# Designing a nanobody against an XRE family transcriptional regulator

The target is an XRE family transcriptional regulator from Enterobacterales: MKQQPRDLVQNITQPDDNLFSELGFSDGEAARLQAESDREIALLINMKKQMMTEIAQWMQAQAIRQVDAAAIMHISRPRVSDVVNLKTEKFTLDALIGMATSIGKKVHLVVE

The starting nanobody, numbered sequentially rather than by an antibody scheme: QVQLVESGGGSVQAGGSLRLSCAASGSTLTIVFYGWFRQAPGKEREGVAALDPLRDAAYYANSVKGRFTVSLDNAKNTVYLQMNSLKPEDTALYYCAAQVVLLNDGGELKYKYYWGQGTQVTVSA

The predicted pose of the binder on its target:
Amino acid sequence: MKQQPRDLVQNITQPDDNLFSELGFSDGEAARLQAESDREIALLINMKKQMMTEIAQWMQAQAIRQVDAAAIMHISRPRVSDVVNLKTEKFTLDALIGMATSIGKKVHLVVE
Amino acid sequence: QVQLVESGGGSVQAGGSLRLSCAASGSTLTIVFYGWFRQAPGKEREGVAALDPLRDAAYYANSVKGRFTVSLDNAKNTVYLQMNSLKPEDTALYYCAAQVVLLNDGGELKYKYYWGQGTQVTVSA
């Protein structure tokens, strides 16, 4: 059964609507807080994309089929397809780190 | 495709407490904010609280600061709203919401909101 009626509530999904505005922050502060949130979310998504791109590039460089990559990483073939298609919403960083180490990549955290 | 189910609403006397729950299921890794909203009869909907599950950072409307606390149980994907020192003006239908992020072609962030059905809170004098 689809949950679509609730997925389309307009009051929050309107252009320019801002969660912080709904909480009563001034327009300037709400915009600032949303921009900070957007930067943090983009950073996380880009880190995931970097990991997934490394895995996909390994597959391409080694001519590894998705079924074989799945066996090496101990995941399902649909999960490999999700990596190749950069479906960042389907993976945690923890999962991507495990997959990367399975294929021989060295993963290092850098905080500057 | 996020599903939200609220519970915990009810009637309480002024000064009392209630704890609302919102269980999230489906593609919950895409959730970047949980929110609690409320709407009283004849009034516009207003935001009550929000929680960033990644940073465990909470935000509150001025009218509820110090009285309400939002928290998350990551293992259960359940967000809570602890409401203390309740007042008659807190009477409303309370909604849980989830802000979900998607990345489109071109690298732009795109947000969508999912809502629960609401749970009634009634505070009598």

All structures and binding outcomes here are computed predictions, with nothing measured in the laboratory.

## The CDR loops and the target's helices

Q: Classify the L109V variant by predicted effect: affinity-enhancing, affinity-reducing or neutral.

A: Affinity-reducing, so the starting design remains the parent, the best design so far. In CDR3, L109 rests against target D38 and I41. Valine is shorter and may not reach them, but the variant cannot be placed reliably on the target, so its contacts are unknown.

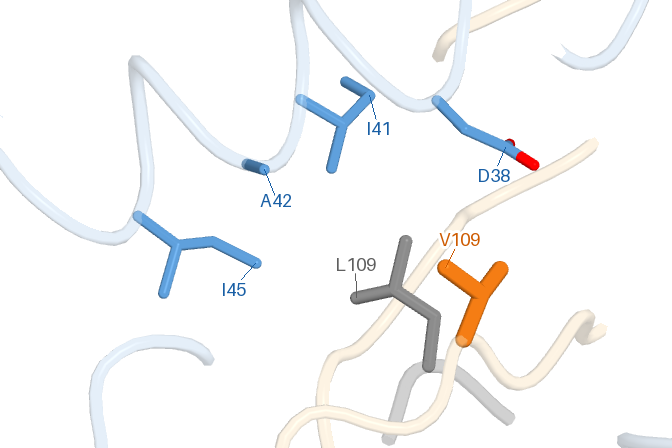
L109V near target D38, I41, A42 and I45, with the old side chain gray, the new one orange and target residues blue. In every panel, a dashed line is a polar contact in that particular model; the text goes by what most predictions agree on, which may be fewer bonds.

Q: Can the T30P variant out-bind the parent in the prediction?

A: No, it falls short. T30 in CDR1 touches target E89, and with proline no dependable binding arrangement emerges. Proline restricts the backbone and removes its amide hydrogen, which may disturb the loop's shape.

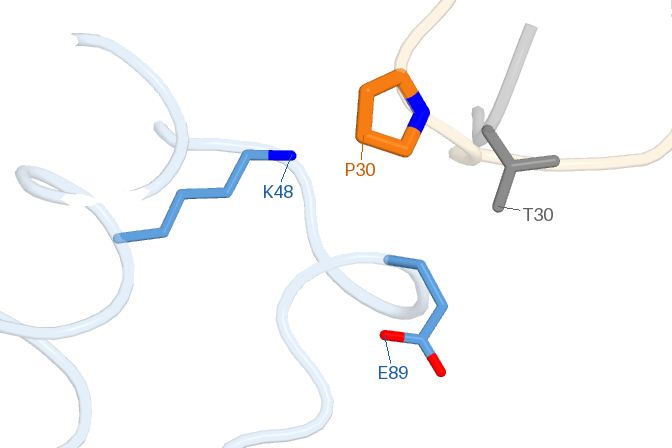
T30P beside target K48 and E89.

Q: Is the F33Q variant worth pursuing for binding?

A: Not for binding; the prediction is about unchanged, and F33 stays. This CDR1 ring meets target L19, F20 and S37, while glutamine keeps only L19. The nanobody shifts, however, bringing its L29, R55 and Y111 against target K90, E36 and D38, respectively. These gains may offset the loss.

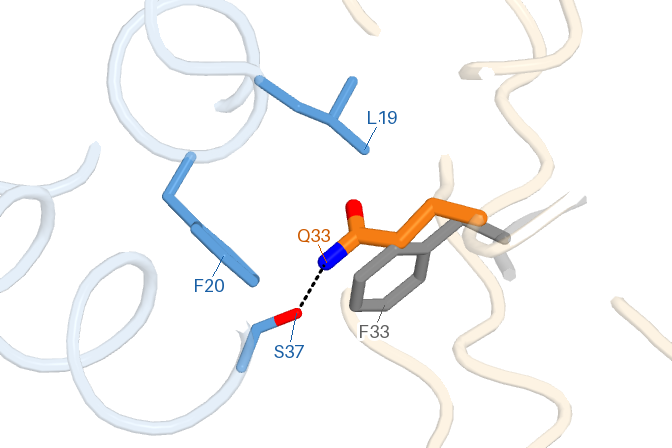
F33Q with target L19, F20 and S37.

Q: Classify the Y59R variant by its predicted effect on affinity.

A: Affinity-reducing. Y59 in CDR2 lies against target F20, one aromatic ring meeting another. The arginine variant yields no trustworthy complex, but a flexible, charged side chain is plausibly a poor partner for this nonpolar surface.

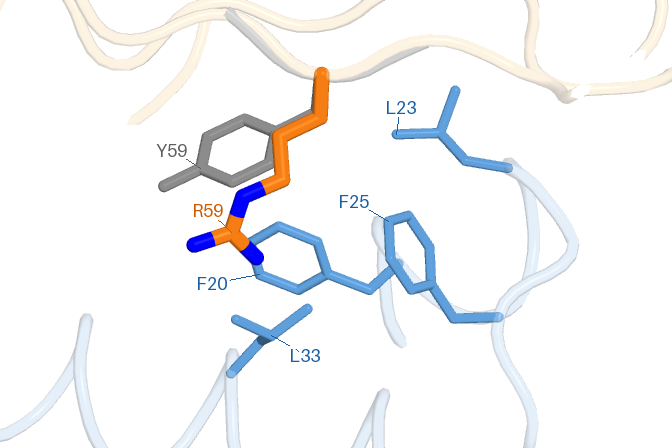
Y59R laid onto the parent's pose, with target F20, L23, F25 and L33.

Q: Can the F33V variant be expected to out-bind the parent?

A: No, it falls short. The parent's ring touches target L19, F20 and S37, whereas the valine variant's placement is uncertain. Since glutamine is tolerated here, the trouble may be valine's short, branched shape. Hydrophobicity alone seems insufficient.

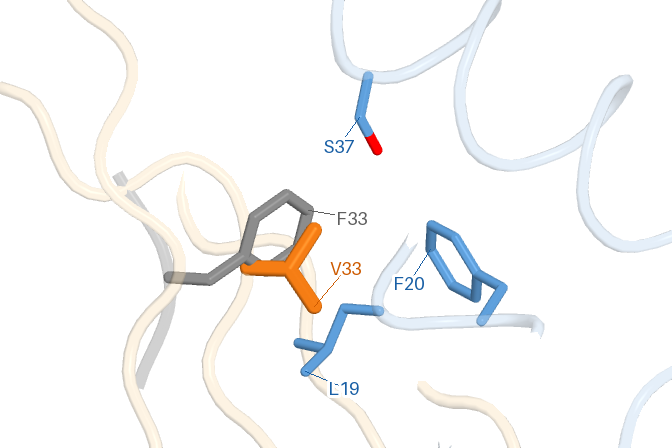
F33V with target L19, F20 and S37.

Q: Is the T30D variant worth pursuing for binding?

A: No, it is predicted to bind worse. Aspartate puts a negative charge where threonine touches target E89, itself negative. Repulsion is a reasonable guess, though the modelled complex is too uncertain to confirm it.

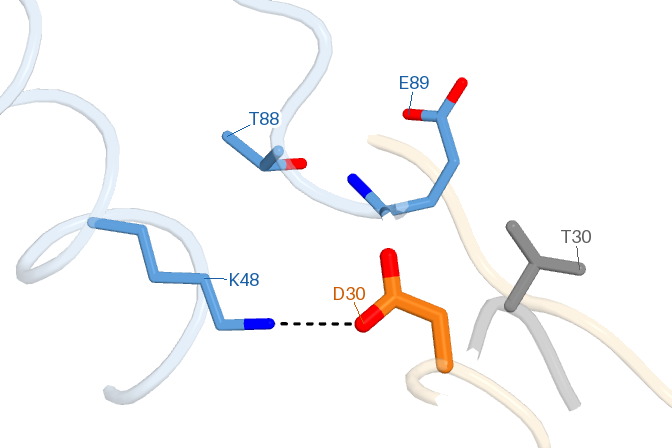
T30D near target K48, T88 and E89.

Q: Classify the predicted effect of Y111N on affinity.

A: Affinity-reducing. Y111 in CDR3 hydrogen-bonds to target D38 and leans on target I41. Asparagine can also form hydrogen bonds, but probably lacks the reach and nonpolar surface to do both jobs. Its own contacts cannot be assigned with confidence.

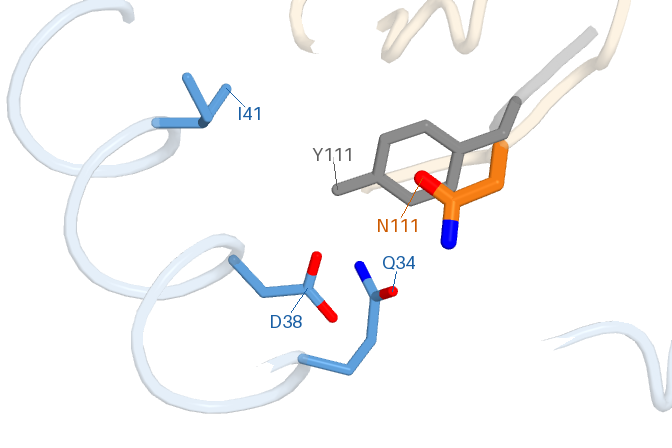
Y111N with target Q34, D38 and I41.

## CDR2 and CDR3 along the target's acidic helix

Q: Can the D52R variant out-bind the parent, as modelled?

A: Yes, it can, and it becomes the parent. D52 in CDR2 holds a negative charge close to target E40. Arginine instead forms salt bridges with target E36 and E40 and rests on S37, so turning repulsion into attraction likely explains the gain. As the nanobody shifts, its Y111 settles against target D38 and its Y113 against L19, while its F33 leaves target S37 and its A50 leaves L19.

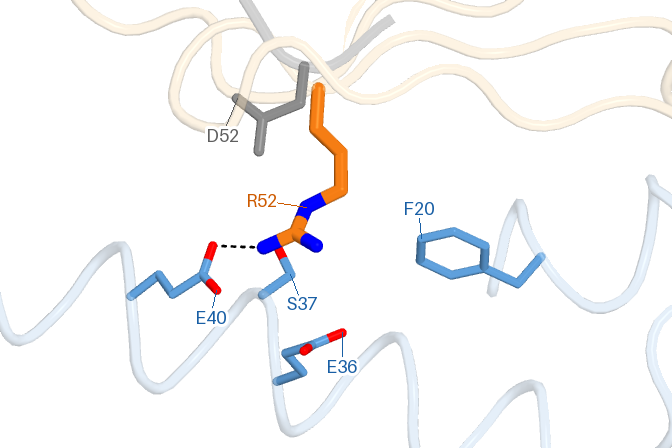
D52R among target F20, E36, S37 and E40.

Q: Is the Q99K variant worth pursuing for binding?

A: Not for binding; predicted affinity is about the same, so Q99 stays. This CDR3 glutamine only grazes target Q34, and lysine only grazes Q34 and D38. Binder R52 gains some packing against target E36, but the added charge forms no salt bridge, which may be why it achieves little.

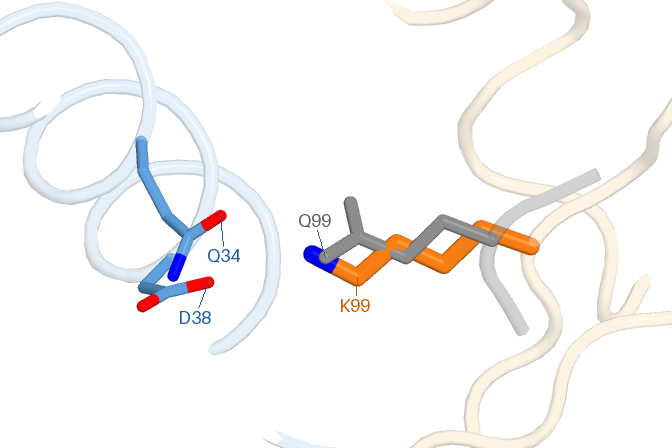
Q99K near target Q34 and D38.

Q: Classify the Y59E variant by its computed effect on affinity.

A: Affinity-reducing. In this parent Y59 contacts both target F20 and F25, and glutamate keeps only F25. Binder R52 also loses its contact with target S37 and its salt bridge to E40. With either charge faring badly at position 59, the aromatic ring appears to be what matters.

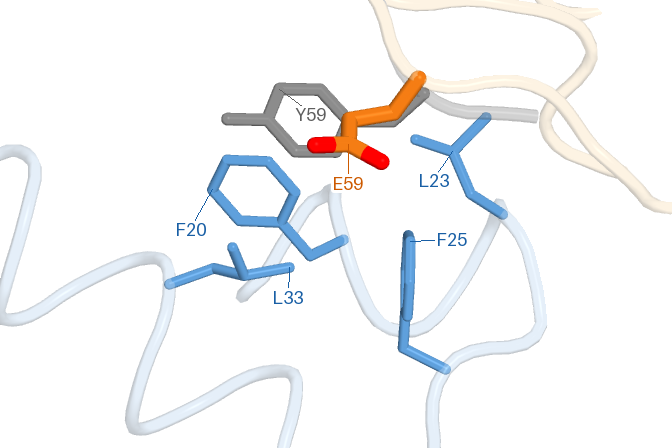
Y59E with target F20, L23, F25 and L33.

Q: Can the Y113H variant out-bind the parent in the prediction?

A: No, it ties, and Y113 is kept. This CDR3 tyrosine touches target D17 and L19 and hydrogen-bonds to the D17 backbone. Histidine loses the bond but still touches both residues, and a shift brings binder L109 against target V9. The bond seems dispensable, or else its loss is compensated.

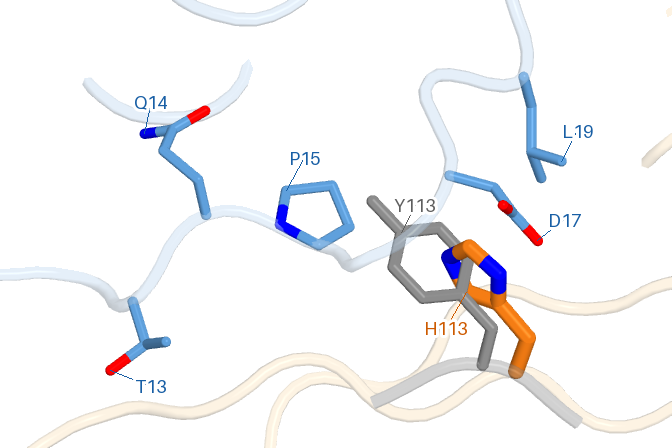
Y113H beside target T13, Q14, P15, D17 and L19.

Q: Is the Y111F variant worth pursuing for binding?

A: No, its predicted binding is worse. Phenylalanine keeps the contact with target I41 but loses both the hydrogen bond and the packing with D38, and the nanobody shifts. Because the mutation removes only a hydroxyl, it points to that hydrogen bond as important. Together with Y111N, it suggests a need for a donor with tyrosine's reach.

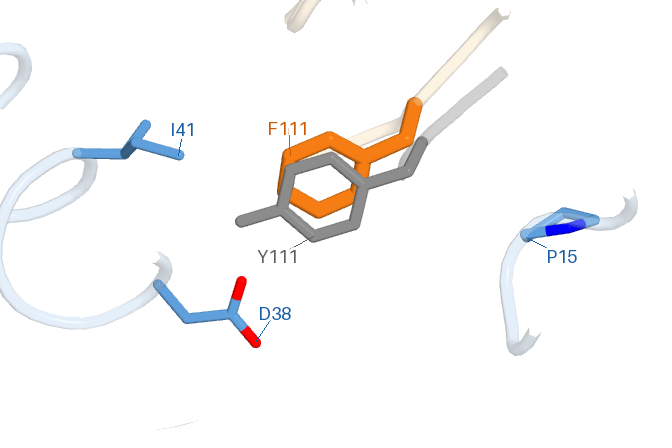
Y111F with target P15, D38 and I41.

Q: Classify the R55H variant by its expected effect on affinity.

A: Neutral, so R55 remains. This CDR2 arginine forms salt bridges with target E36 and E40, and histidine replaces them with a hydrogen bond to E40. Binder A50 regains target L19, while binder Y113 loses it and binder L54 loses target E40. Keeping a polar link to E40 may be enough to break even.

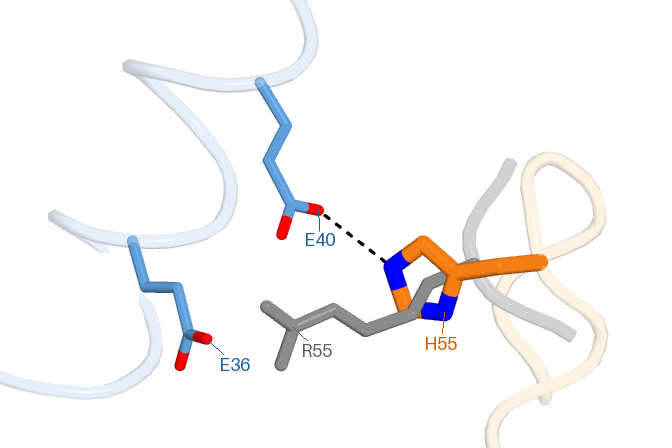
R55H beside target E36 and E40.

## CDR1 at target E89 and CDR2 at target E40

Q: Can the T30R variant be expected to out-bind the parent?

A: No, it ties and is not carried forward. Arginine lies against target E89 as threonine does, without forming a salt bridge, and binder Y111 loses its packing against target D38. Placing opposite charges side by side does not guarantee that they pair.

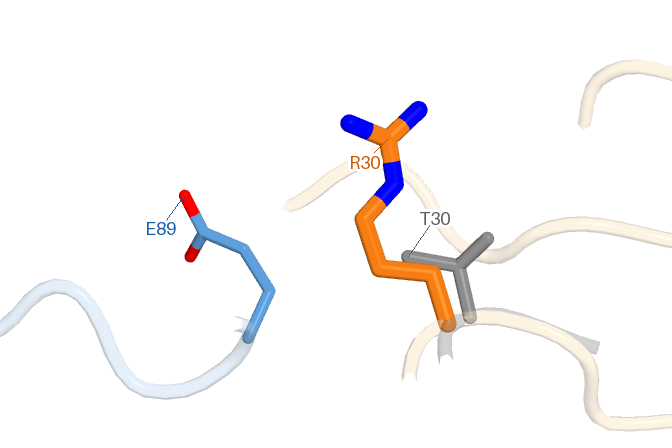
T30R next to target E89.

Q: Is the T30G variant worth pursuing for binding?

A: Yes, it is predicted to bind better, and T30G joins D52R in the parent. Glycine only brushes target E89, where threonine rests firmly. The gains appear in CDR3, where binder L102 now meets target E89 and binder L103 meets target K49. Removing the side chain may give the loops room or flexibility to settle.

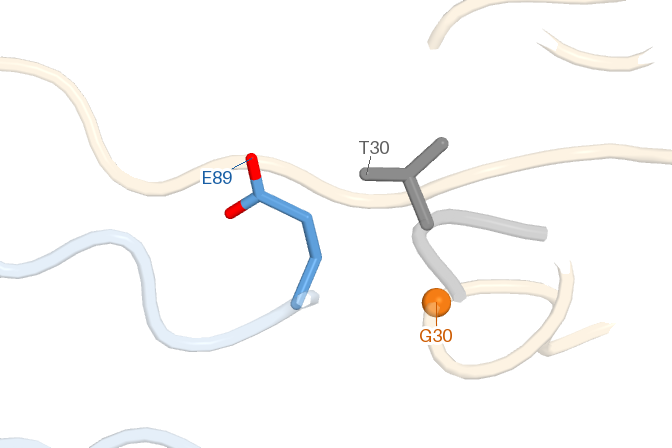
T30G next to target E89.

Q: Classify the R55Y variant by its predicted effect on affinity.

A: Affinity-reducing. Tyrosine still touches target E40 but gives up the salt bridges to E36 and E40 and, unlike histidine, makes no hydrogen bond in return. Binder R52 also loses target S37, and binder L54 loses target E40. Position 55 seems to need a polar interaction with these acids.

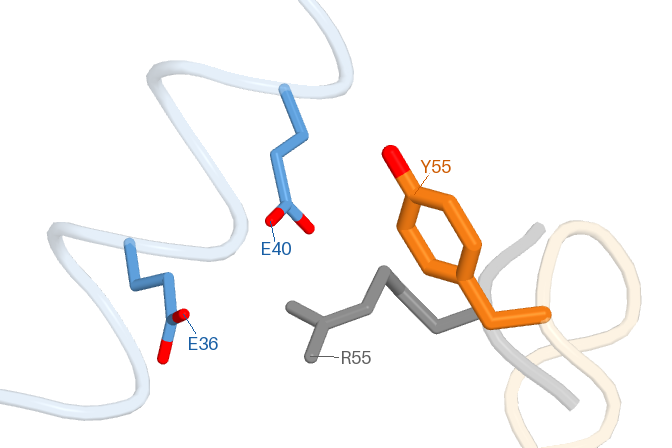
R55Y beside target E36 and E40.

Q: Can the G30L variant out-bind the parent, as modelled?

A: No, it falls short. Where glycine skims target E89, leucine reaches target L44. In CDR2, R52 gains contact with target F20 and a salt bridge to E36, and binder L54 moves from target E40 to I41. In CDR3, however, V101 loses target I45 and L102 loses target E89. Those losses may outweigh the gains. Size alone is an unlikely explanation, since arginine ties with threonine here.

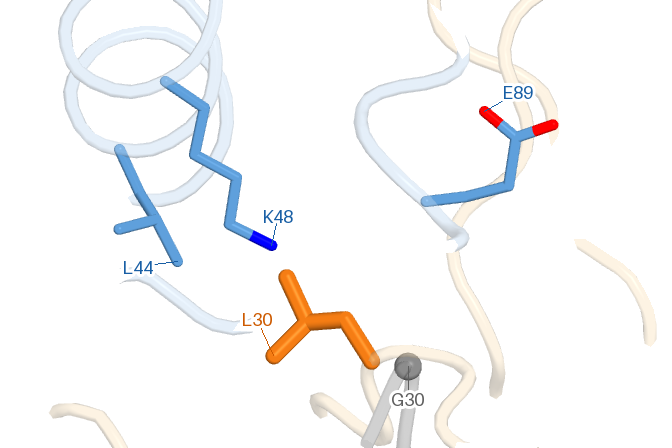
G30L near target L44, K48 and E89.

Q: Is the R52Y variant worth pursuing for binding?

A: Yes, it is predicted to bind better, and it is kept. The parent's arginine touches target S37 and forms a salt bridge with E40. Tyrosine hydrogen-bonds to both E40 and the S37 backbone while lying against S37 and I41. Binder L103 loses target I45 and binder Y113 loses its packing against target D17, apparently an affordable cost. Position 52 thus seems to need no positive charge when a ring supplies both packing and hydrogen bonds.

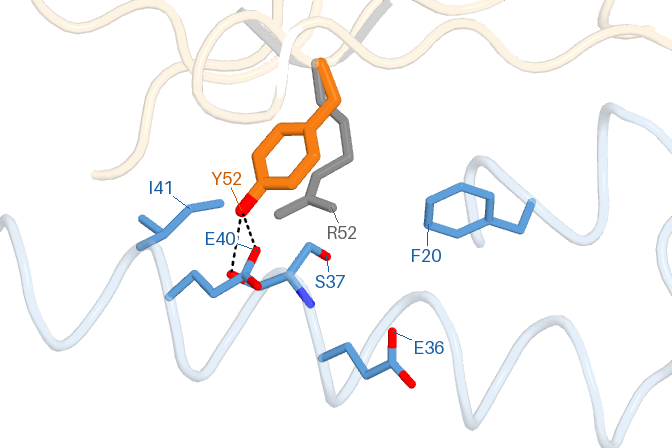
R52Y among target F20, E36, S37, E40 and I41.

## The whole interface

The best design carries T30G and D52Y, the latter reached by way of arginine: QVQLVESGGGSVQAGGSLRLSCAASGSTLGIVFYGWFRQAPGKEREGVAALYPLRDAAYYANSVKGRFTVSLDNAKNTVYLQMNSLKPEDTALYYCAAQVVLLNDGGELKYKYYWGQGTQVTVSA

Its predicted binding is far better than the starting design's, and its interface is modelled with moderate confidence.

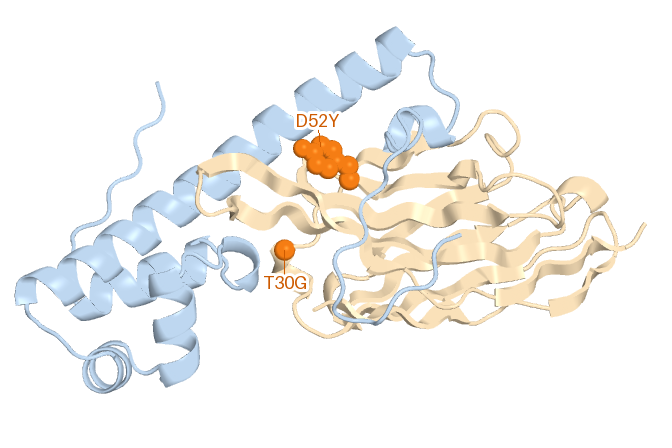
The whole final complex, with the target pale blue, the binder pale orange and the changes from the start, T30G and D52Y, marked by orange spheres.

The predictions favor a binder that covers the target's nonpolar patches and hydrogen-bonds to the acids beside them. Tyrosine does best at binder position 52, facing target S37, E40 and I41, and at position 111, where it now bonds to target Q34 and D38. Binder position 55 suits arginine or histidine as a polar partner for target E40. Binder Y59 covers target F20 and F25, and binder F33 covers target L19 and F20, though glutamine is tolerated at 33.

Glycine is favored at binder position 30, where the final model shows a backbone hydrogen bond to target E89. Leucine is preferred to valine at 109, now against target A42 and I45. Framework residues F37, R45 and G47 engage target E22, but their importance is untested.

The predictions argue against acids at binder positions 30 and 52, proline or leucine at 30, either charge at 59, valine at 33 or 109, tyrosine at 55, and losing the hydroxyl at 111. Although the target surface is acidic, adding positive charge at binder position 30 or 99 brings no predicted gain.